The target was the thioredoxin-like [2Fe-2S] ferredoxin.

Target sequence: MLFVEVCVGSSCHLKGAPEIVELLQKNIAENHLEDDIVLAGSFCAGKCNRVGVTITVGDTIYTGITKEGFKDFWCDTILPALEKSKEE

Starting minibinder sequence: QFFFYNVARQRERIKRKLRRASKKERRRFLRFFFNEVHEMARQKGGKRMARRMLRDMKEIFREVGKEKEWEESFSKVKEEIESLLQ

Structure prediction before any mutation:
């Protein structure tokens, strides 16, 4: 099971967090991963960068994620992390 | 924000996840959940929704046989939430 946490605090709304959440939900649904991924919001205070969204995938924090870079992030980071989360 | 909307419509999916989850994974899930409830309770007009989120998730944990984990987890955050909901 993979945990994906998106910073969605009020200050992060202006940085595109709602669009990133929509992209995550769409890709989870299209790939039938609703049972394998826990998608949640984070309400962090005071650590927002000027550009992009902070997303924690498993135990690794990624910053600066944008709508334009999302497809690469999904393919190169989230999907490999999901496969690793199944490793025993 | 995701959980309160998804809890209401995703009851059976949440139960499947919690039944498959390890104790460590259920604890991480609860941490995310209570953080969202806390933020919901702080928003103008969010108290009723926060109470509903708590009730629905507690019932889900009871239905999957993990009511003890619900009761024993995150006591400080739950106290903060209860204070906000008064």
């Amino acid at each position: 099971m993979l945990f994906v946490e998106v910073c969605v605090g009020s200050s992060c709304h202006l940085k595109g967090a709602p669009e990133i959440v929509e992209l995550l939900q769409k890709n989870i649904a299209e790939n039938h991963l609703e049972d394998d991924i826990v998608l949640a919001g984070s309400f962090c205070a005071g650590k927002c960068n000027r550009v992009g969204v902070t997303i924690t995938v498993g135990d690794t924090i990624y910053t600066g994620i944008t709508k334009e870079g999302f497809k690469d992030f999904w393919c190169d980071t989230i999907l490999p992390a999901l496969e690793k989360s199944k490793e025993e | 924000q995701f959980f309160f909307y998804n809890v209401a419509r995703q009851r059976e999916r949440i139960k499947r996840k919690l039944r498959r989850a390890s104790k460590k994974e259920r604890r991480r899930f609860l941490r995310f959940f209570f953080n969202e409830v806390h933020e919901m309770a702080r928003q103008k007009g969010g108290k009723r929704m926060a109470r509903r989120m708590l009730r629905d998730m507690k019932e889900i944990f009871r239905e999957v046989g993990k009511e003890k984990e619900w009761e024993e987890s995150f006591s400080k955050v739950k106290e903060e939430i209860e204070s906000l909901l008064q």

All structures and changes in binding were computational predictions, and none was checked by experiment.

The first design combined four binder mutations, Lys17 to Ile, Glu36 to Asp, His38 to Met and Glu59 to Lys, and affinity was predicted to increase. In helix 1, Ile17 kept the lysine's packing against target Met1, Asp35 and Val38 but gave up its hydrogen bonds to the backbone of target Glu34 and Ile37. In helix 2, the shorter Asp36 lost the glutamate's contacts with target Gly41 and Phe43. Binder positions 38 and 59 had no stable contact before or after.

Elsewhere, binder Arg13 gained a hydrogen bond to the backbone of target Glu34, and binder Ala21 and Glu25 came to rest against target Met1. Isoleucine may have suited its largely nonpolar neighbours, but no single mutation could be credited. This design became the current lead, with all four mutations carried forward.

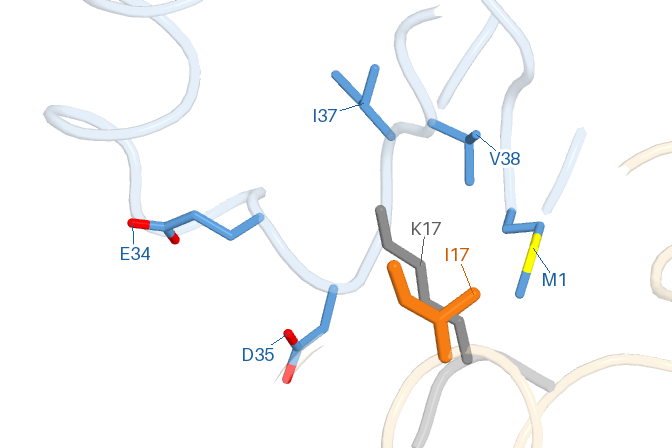
Binder Lys17 to Ile, with the old side chain in gray, the new one in orange, and target Met1, Glu34, Asp35, Ile37 and Val38 in blue. These views use one predicted model apiece and draw its polar contacts as dashes; the text counts only contacts that most of the models share.

The variant carrying Arg20 to Asn, Glu25 to Arg, Phe29 to Arg and Asp36 to Thr was predicted to bind far worse than the current lead. It could not be placed reliably on the target. In the lead, binder Arg20 formed a salt bridge with target Asp36, while binder Glu25 and Phe29 together covered target Met1, Phe3 and Val38. Losing the bridge and bringing positive charges onto that hydrophobic patch were both plausible causes, although their effects could not be separated.

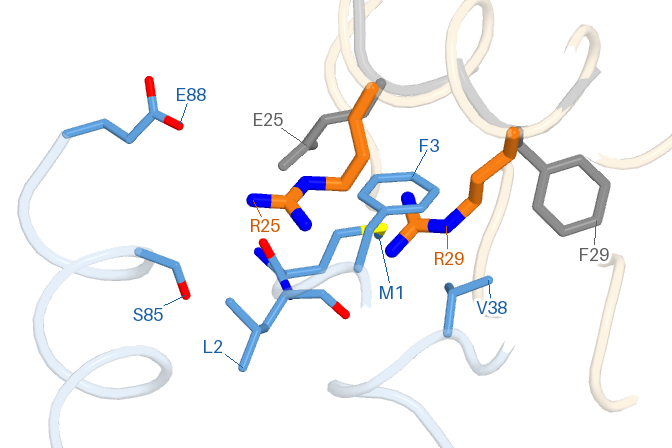
Binder Glu25 to Arg and Phe29 to Arg, superimposed on the lead's pose, with nearby target residues including Met1, Phe3 and Val38.

Mutating Ile17 to Tyr appeared to leave predicted affinity far lower, and no dependable binding geometry emerged. The binder's isoleucine had fitted against target Met1, Asp35 and Val38. A site that accommodated a flexible lysine or a compact isoleucine may have had too little room for a rigid aromatic ring and its hydroxyl group.

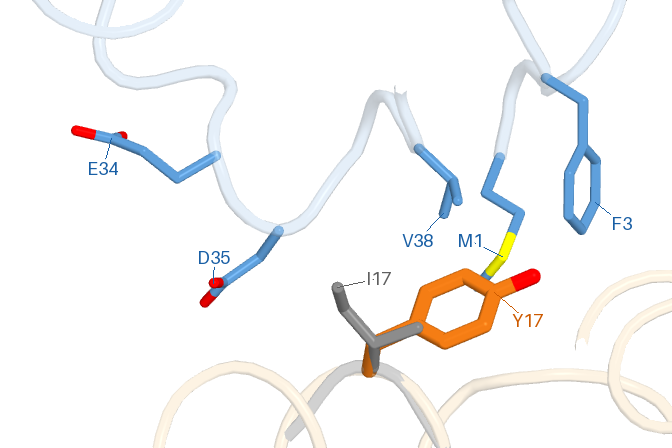
Binder Ile17 to Tyr, overlaid on the lead's pose beside target Met1, Phe3, Glu34, Asp35 and Val38.

The Phe29 to Met variant showed about the same computed binding as the current lead. From helix 2 of the binder, methionine lay against target Phe3 and Val38 as phenylalanine had, although binder Ala21 lost contact with target Met1. The position therefore seemed to call for hydrophobic bulk without requiring an aromatic ring. The mutation was not carried forward.

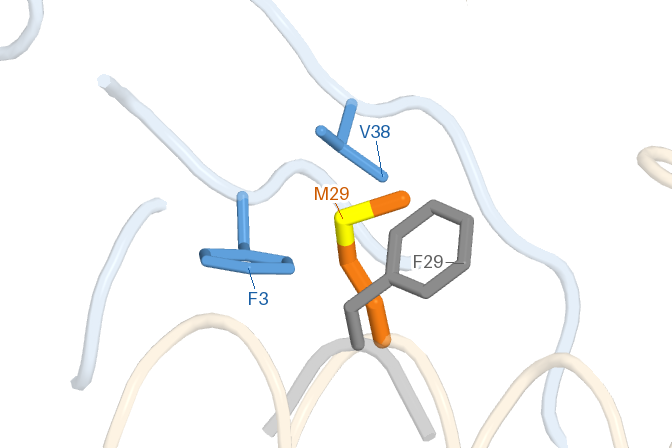
Binder Phe29 to Met, with target Phe3 and Val38.

With Arg16 mutated to Lys, affinity was expected to fall sharply, and the binder's placement became uncertain. In the lead, this helix 1 arginine rested against target Asp35 and formed a salt bridge with it. Lysine preserved the positive charge, which suggested that the interaction also depended on arginine's longer reach or on its flat guanidinium group, which can engage both oxygens of a carboxylate.

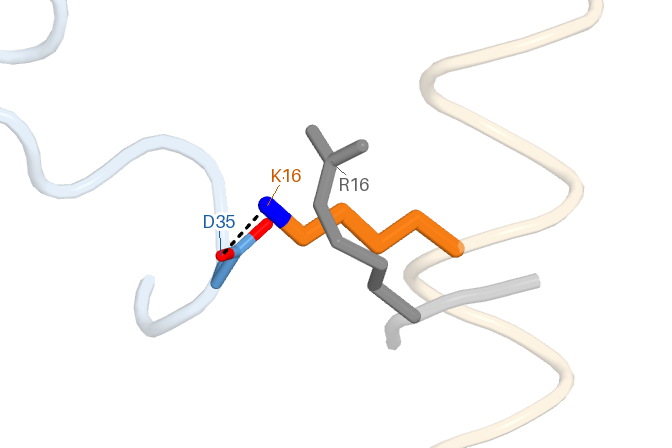
Binder Arg16 to Lys, next to target Asp35.

The Arg20 to Tyr variant bound the target far worse in the predictions and had no well-defined pose. One helical turn beyond binder Arg16, Arg20 had donated a hydrogen bond to the backbone of target Asp35 and paired with the charge of target Asp36. Tyrosine can donate a hydrogen bond but carries no positive charge, so it was probably a poor partner for this acidic loop.

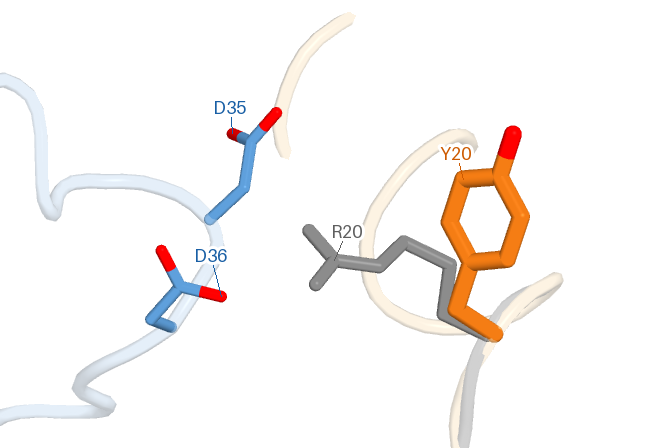
Binder Arg20 to Tyr, superimposed on the lead's pose near target Asp35 and Asp36.

Together, the binder mutations Phe3 to Tyr, Glu25 to Pro, Arg28 to Met and Asp36 to Leu appeared to leave computed affinity much lower. No reliable complex was obtained. In the lead, Phe3 in the binder's N-terminal loop lay against target Val8, Val21, Leu39, Ala40 and Gly41, a nonpolar setting that might disfavor an added hydroxyl. Methionine could not reproduce the salt bridge from binder Arg28 to target Asp59, and proline may have altered the early part of helix 2. The loss could not be assigned to any one mutation.

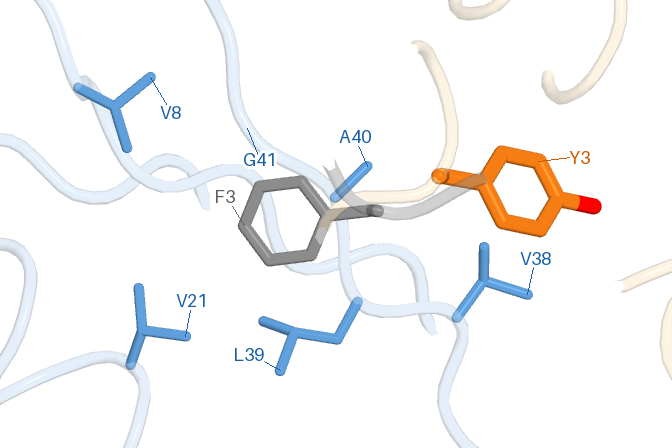
Binder Phe3 to Tyr, among target Val8, Val21, Val38, Leu39, Ala40 and Gly41.

The Arg13 to Ile variant showed greatly reduced binding in the calculations, which left its orientation on the target unresolved. Binder Arg13, in helix 1, had lain along target Glu34 and hydrogen-bonded to its backbone. The short, branched side chain of isoleucine has no hydrogen-bond donor and probably could not replace that attachment to the target loop.

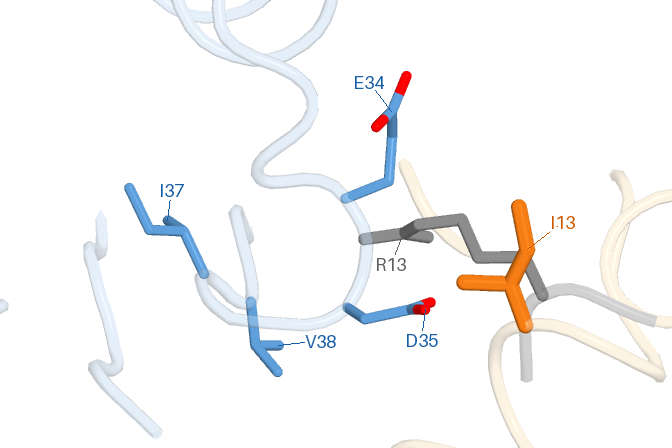
Binder Arg13 to Ile, with target Glu34, Asp35, Ile37 and Val38.

When Arg13 was instead mutated to Lys, affinity was again predicted to drop far below that of the current lead, with no trustworthy pose. Lysine offered both a positive charge and a donor group, yet these were apparently insufficient. The contact with the backbone of target Glu34 may have required the length and hydrogen-bonding geometry of arginine.

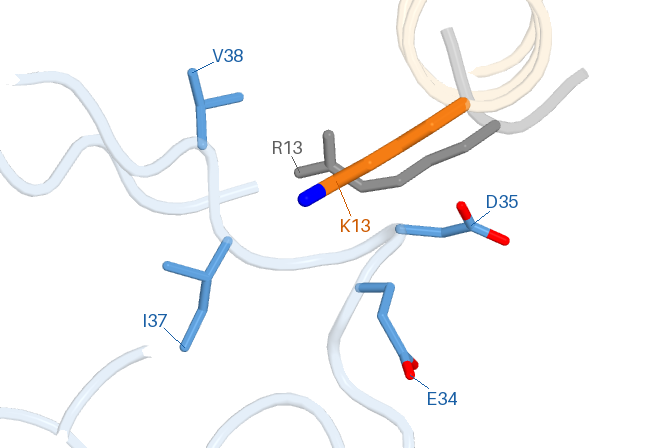
Binder Arg13 to Lys, with target Glu34, Asp35, Ile37 and Val38.

The Arg28 to Gln variant was computed to bind far more weakly and could not be positioned with confidence. From helix 2, the binder's arginine had leaned on target Phe3, hydrogen-bonded to the backbone of target Gly58 and formed a salt bridge with target Asp59. Glutamine is polar but shorter and neutral, so it probably could not span the same partners, and it offered no charge to complement the aspartate.

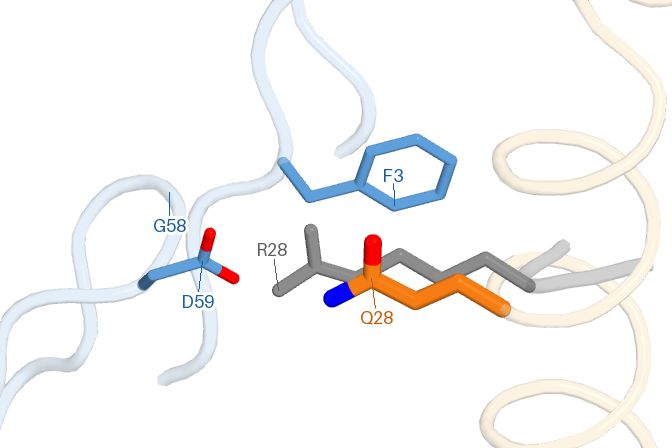
Binder Arg28 to Gln, facing target Phe3, Gly58 and Asp59.

Mutating Arg28 to Phe also seemed to leave modelled affinity far below the lead's, and the complex was poorly defined. A phenyl ring could in principle have packed against target Phe3, but it had no means of bonding to target Gly58 or Asp59. The result suggested that nonpolar contact alone was not enough at this binder position.

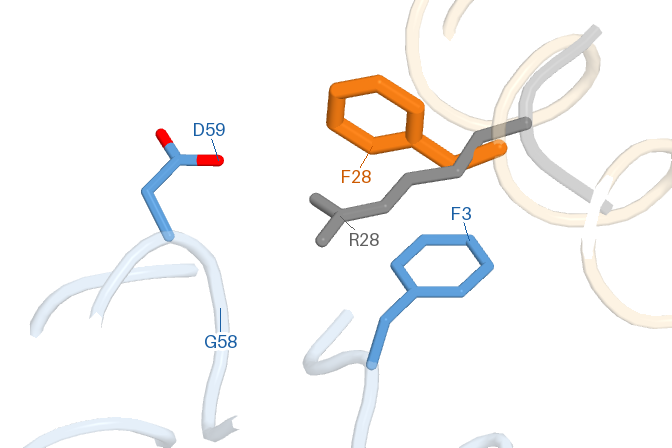
Binder Arg28 to Phe, with target Phe3, Gly58 and Asp59.

The Arg28 to His variant showed a large loss of predicted binding and likewise lacked a credible pose. Histidine combines a ring with hydrogen-bonding capacity, but it is short and mostly uncharged at neutral pH. Taken with glutamine and phenylalanine, it pointed to a need for a long, positive side chain able to reach target Asp59.

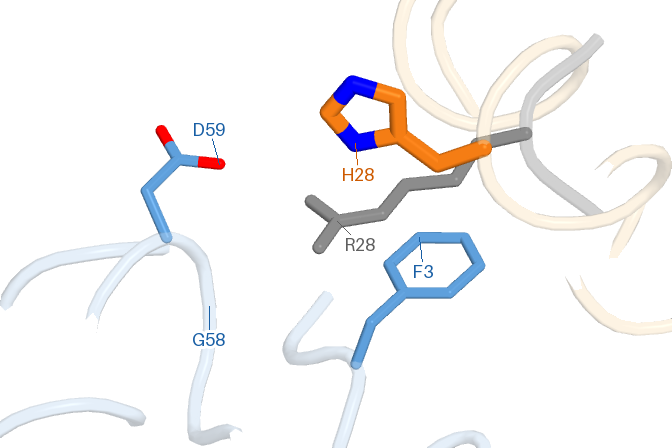
Binder Arg28 to His, near target Phe3, Gly58 and Asp59.

On mutation of Phe32 to Trp, affinity was predicted to decrease steeply, and the binding mode was no longer clear. Binder Phe32 had projected from helix 2 onto target Phe3, Glu5 and Ala40, all in strands. Tryptophan retained the aromatic character, so the likelier difficulty was size, as its larger ring system may not have fitted between the helix and the target's sheet.

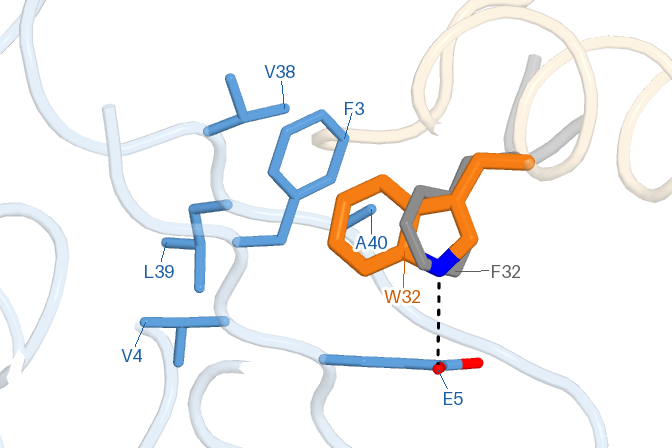
Binder Phe32 to Trp, with target strand residues including Phe3, Glu5, Val38 and Ala40.

The Glu25 to Leu variant was modelled as binding far worse than the current lead, with no reliable placement. Binder Glu25, early in helix 2, had touched target Met1 and Phe3 without forming a salt bridge to the target. Leucine might have been expected to suit those nonpolar partners, so the contacts did not explain the result.

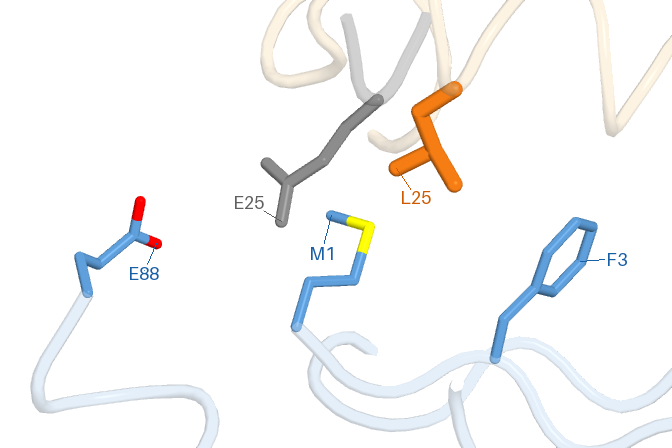
Binder Glu25 to Leu, beside target Met1, Phe3 and Glu88.

Mutating Arg13 to Met appeared to leave predicted affinity much lower, and the binder's position was again in doubt. Methionine approximates the long, unbranched stem of arginine but could not supply its hydrogen bond to the backbone of target Glu34. Alongside the isoleucine and lysine designs, this implied that the guanidinium group itself mattered at binder position 13.

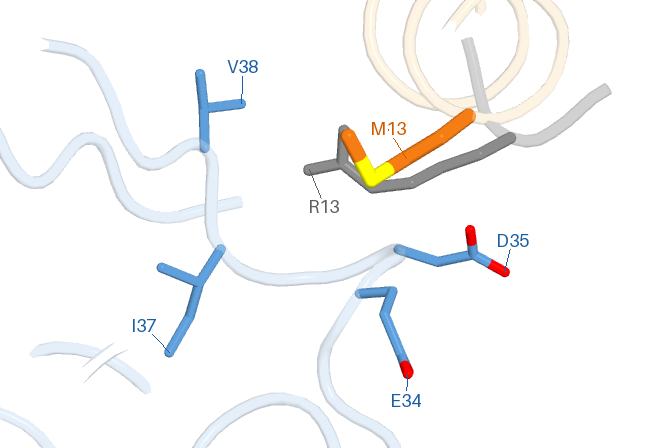
Binder Arg13 to Met, with target Glu34, Asp35, Ile37 and Val38.

The binder's Asp36 to Asn variant showed reduced binding in the model. The aspartate, in helix 2, had made no lasting contact with the target, whereas asparagine grazed target Glu5, Ala40 and Gly41, and the pose shifted. Binder Phe3 lost its packing against target Val21, Leu39 and Ala40 and met target Val38, while binder Phe2 picked up target Val8 and Gly41. The new contacts apparently did not compensate for those lost, and the lead was retained.

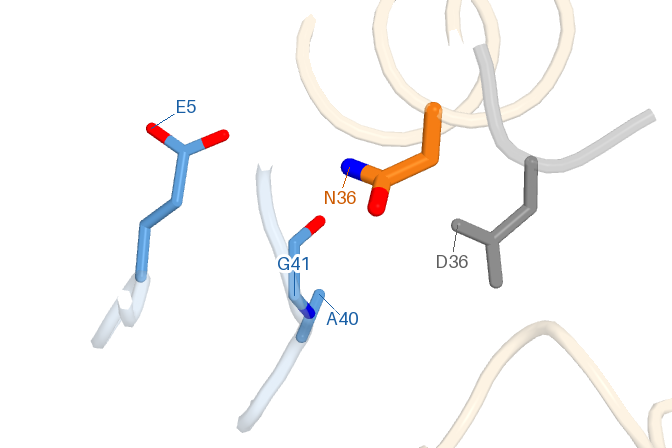
Binder Asp36 to Asn, with target Glu5, Ala40 and Gly41.

With Asn6 mutated to Pro, affinity was predicted to increase greatly. Neither residue made a stable contact with the target from this position in the binder's N-terminal loop, so direct contacts did not account for the gain. Proline restricts backbone motion and may have helped to hold the loop, including binder Phe3, in a shape suited to binding. This design became the current lead.

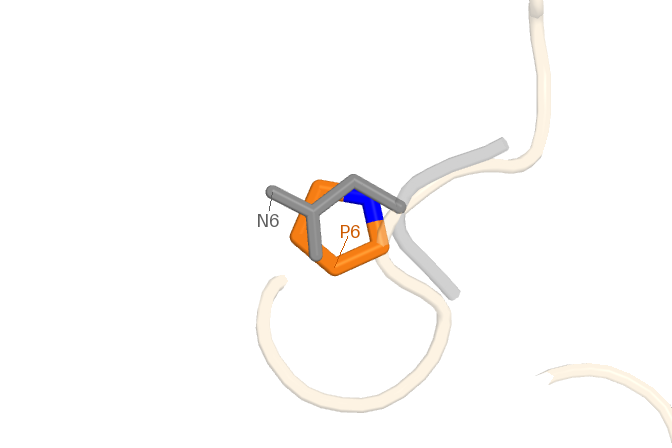
Binder Asn6 to Pro, with no target residue near enough to be drawn.

The Phe32 to Leu variant, built on the lead containing Pro6, was predicted to bind better still. Leucine kept the packing against target Phe3, Glu5 and Ala40. In addition, binder Phe4 reached target Ala40, and binder Arg28 and Arg31 each gained a salt bridge with target Glu5. A smaller hydrophobic side chain may have let these neighbours approach the target, a reading consistent with the poor result for tryptophan. The mutation was kept.

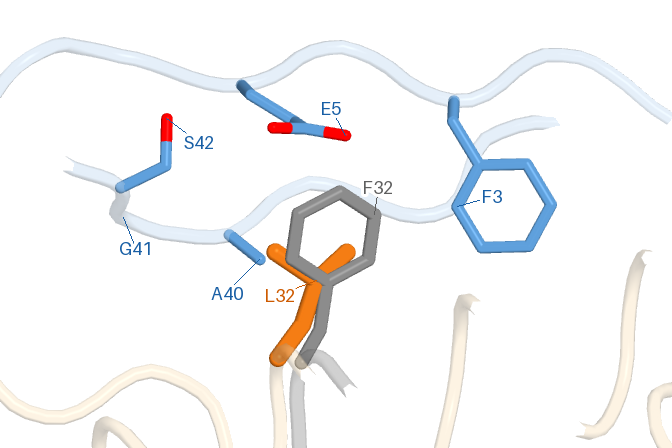
Binder Phe32 to Leu, with target Phe3, Glu5, Ala40, Gly41 and Ser42.

This design ranked best overall and was predicted to bind far better than the starting minibinder. It carried Asn6 to Pro, Lys17 to Ile, Phe32 to Leu, Glu36 to Asp, His38 to Met and Glu59 to Lys, and its interface was modelled with confidence.

Final minibinder sequence: QFFFYPVARQRERIKRILRRASKKERRRFLRLFFNDVMEMARQKGGKRMARRMLRDMKKIFREVGKEKEWEESFSKVKEEIESLLQ

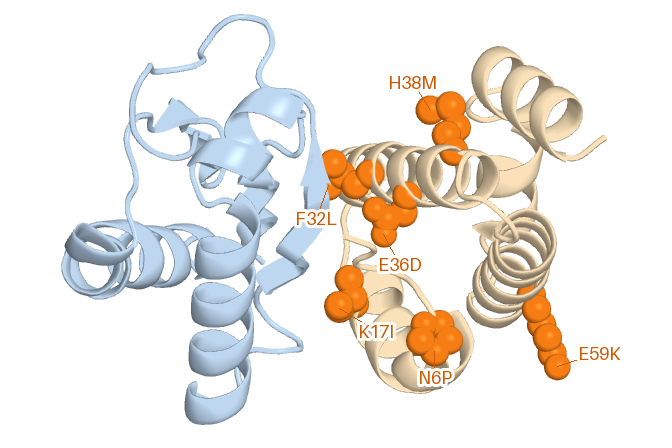
The whole final complex, with the target in pale blue, the binder in pale orange and the side chains that differ from the start as orange spheres.

Overall, the predictions favored a binder that covered the target's nonpolar strand surface and met the surrounding acidic residues with arginines. Binder Arg13, Arg16 and Arg20 held the target loop from Glu34 to Asp36, binder Arg28 bridged to target Asp59 and Glu5, and binder Arg31 also paired with that glutamate. Every replacement tested at binder positions 13, 16, 20 and 28 was strongly disfavored, including lysine at 13 and 16.

Against target Met1, Phe3, Val38 and Ala40, the predictions favored hydrophobic side chains of suitable size: isoleucine at binder position 17, though it was never introduced alone, phenylalanine or methionine at 29, and leucine at 32. They also favored proline at binder position 6, in the loop whose Phe3 and Phe4 extended the nonpolar contact, and the retention of binder Glu25 and Asp36. Besides replacement of the key arginines, the changes to avoid were bulkier rings at 17 and 32, leucine at 25 and asparagine at 36.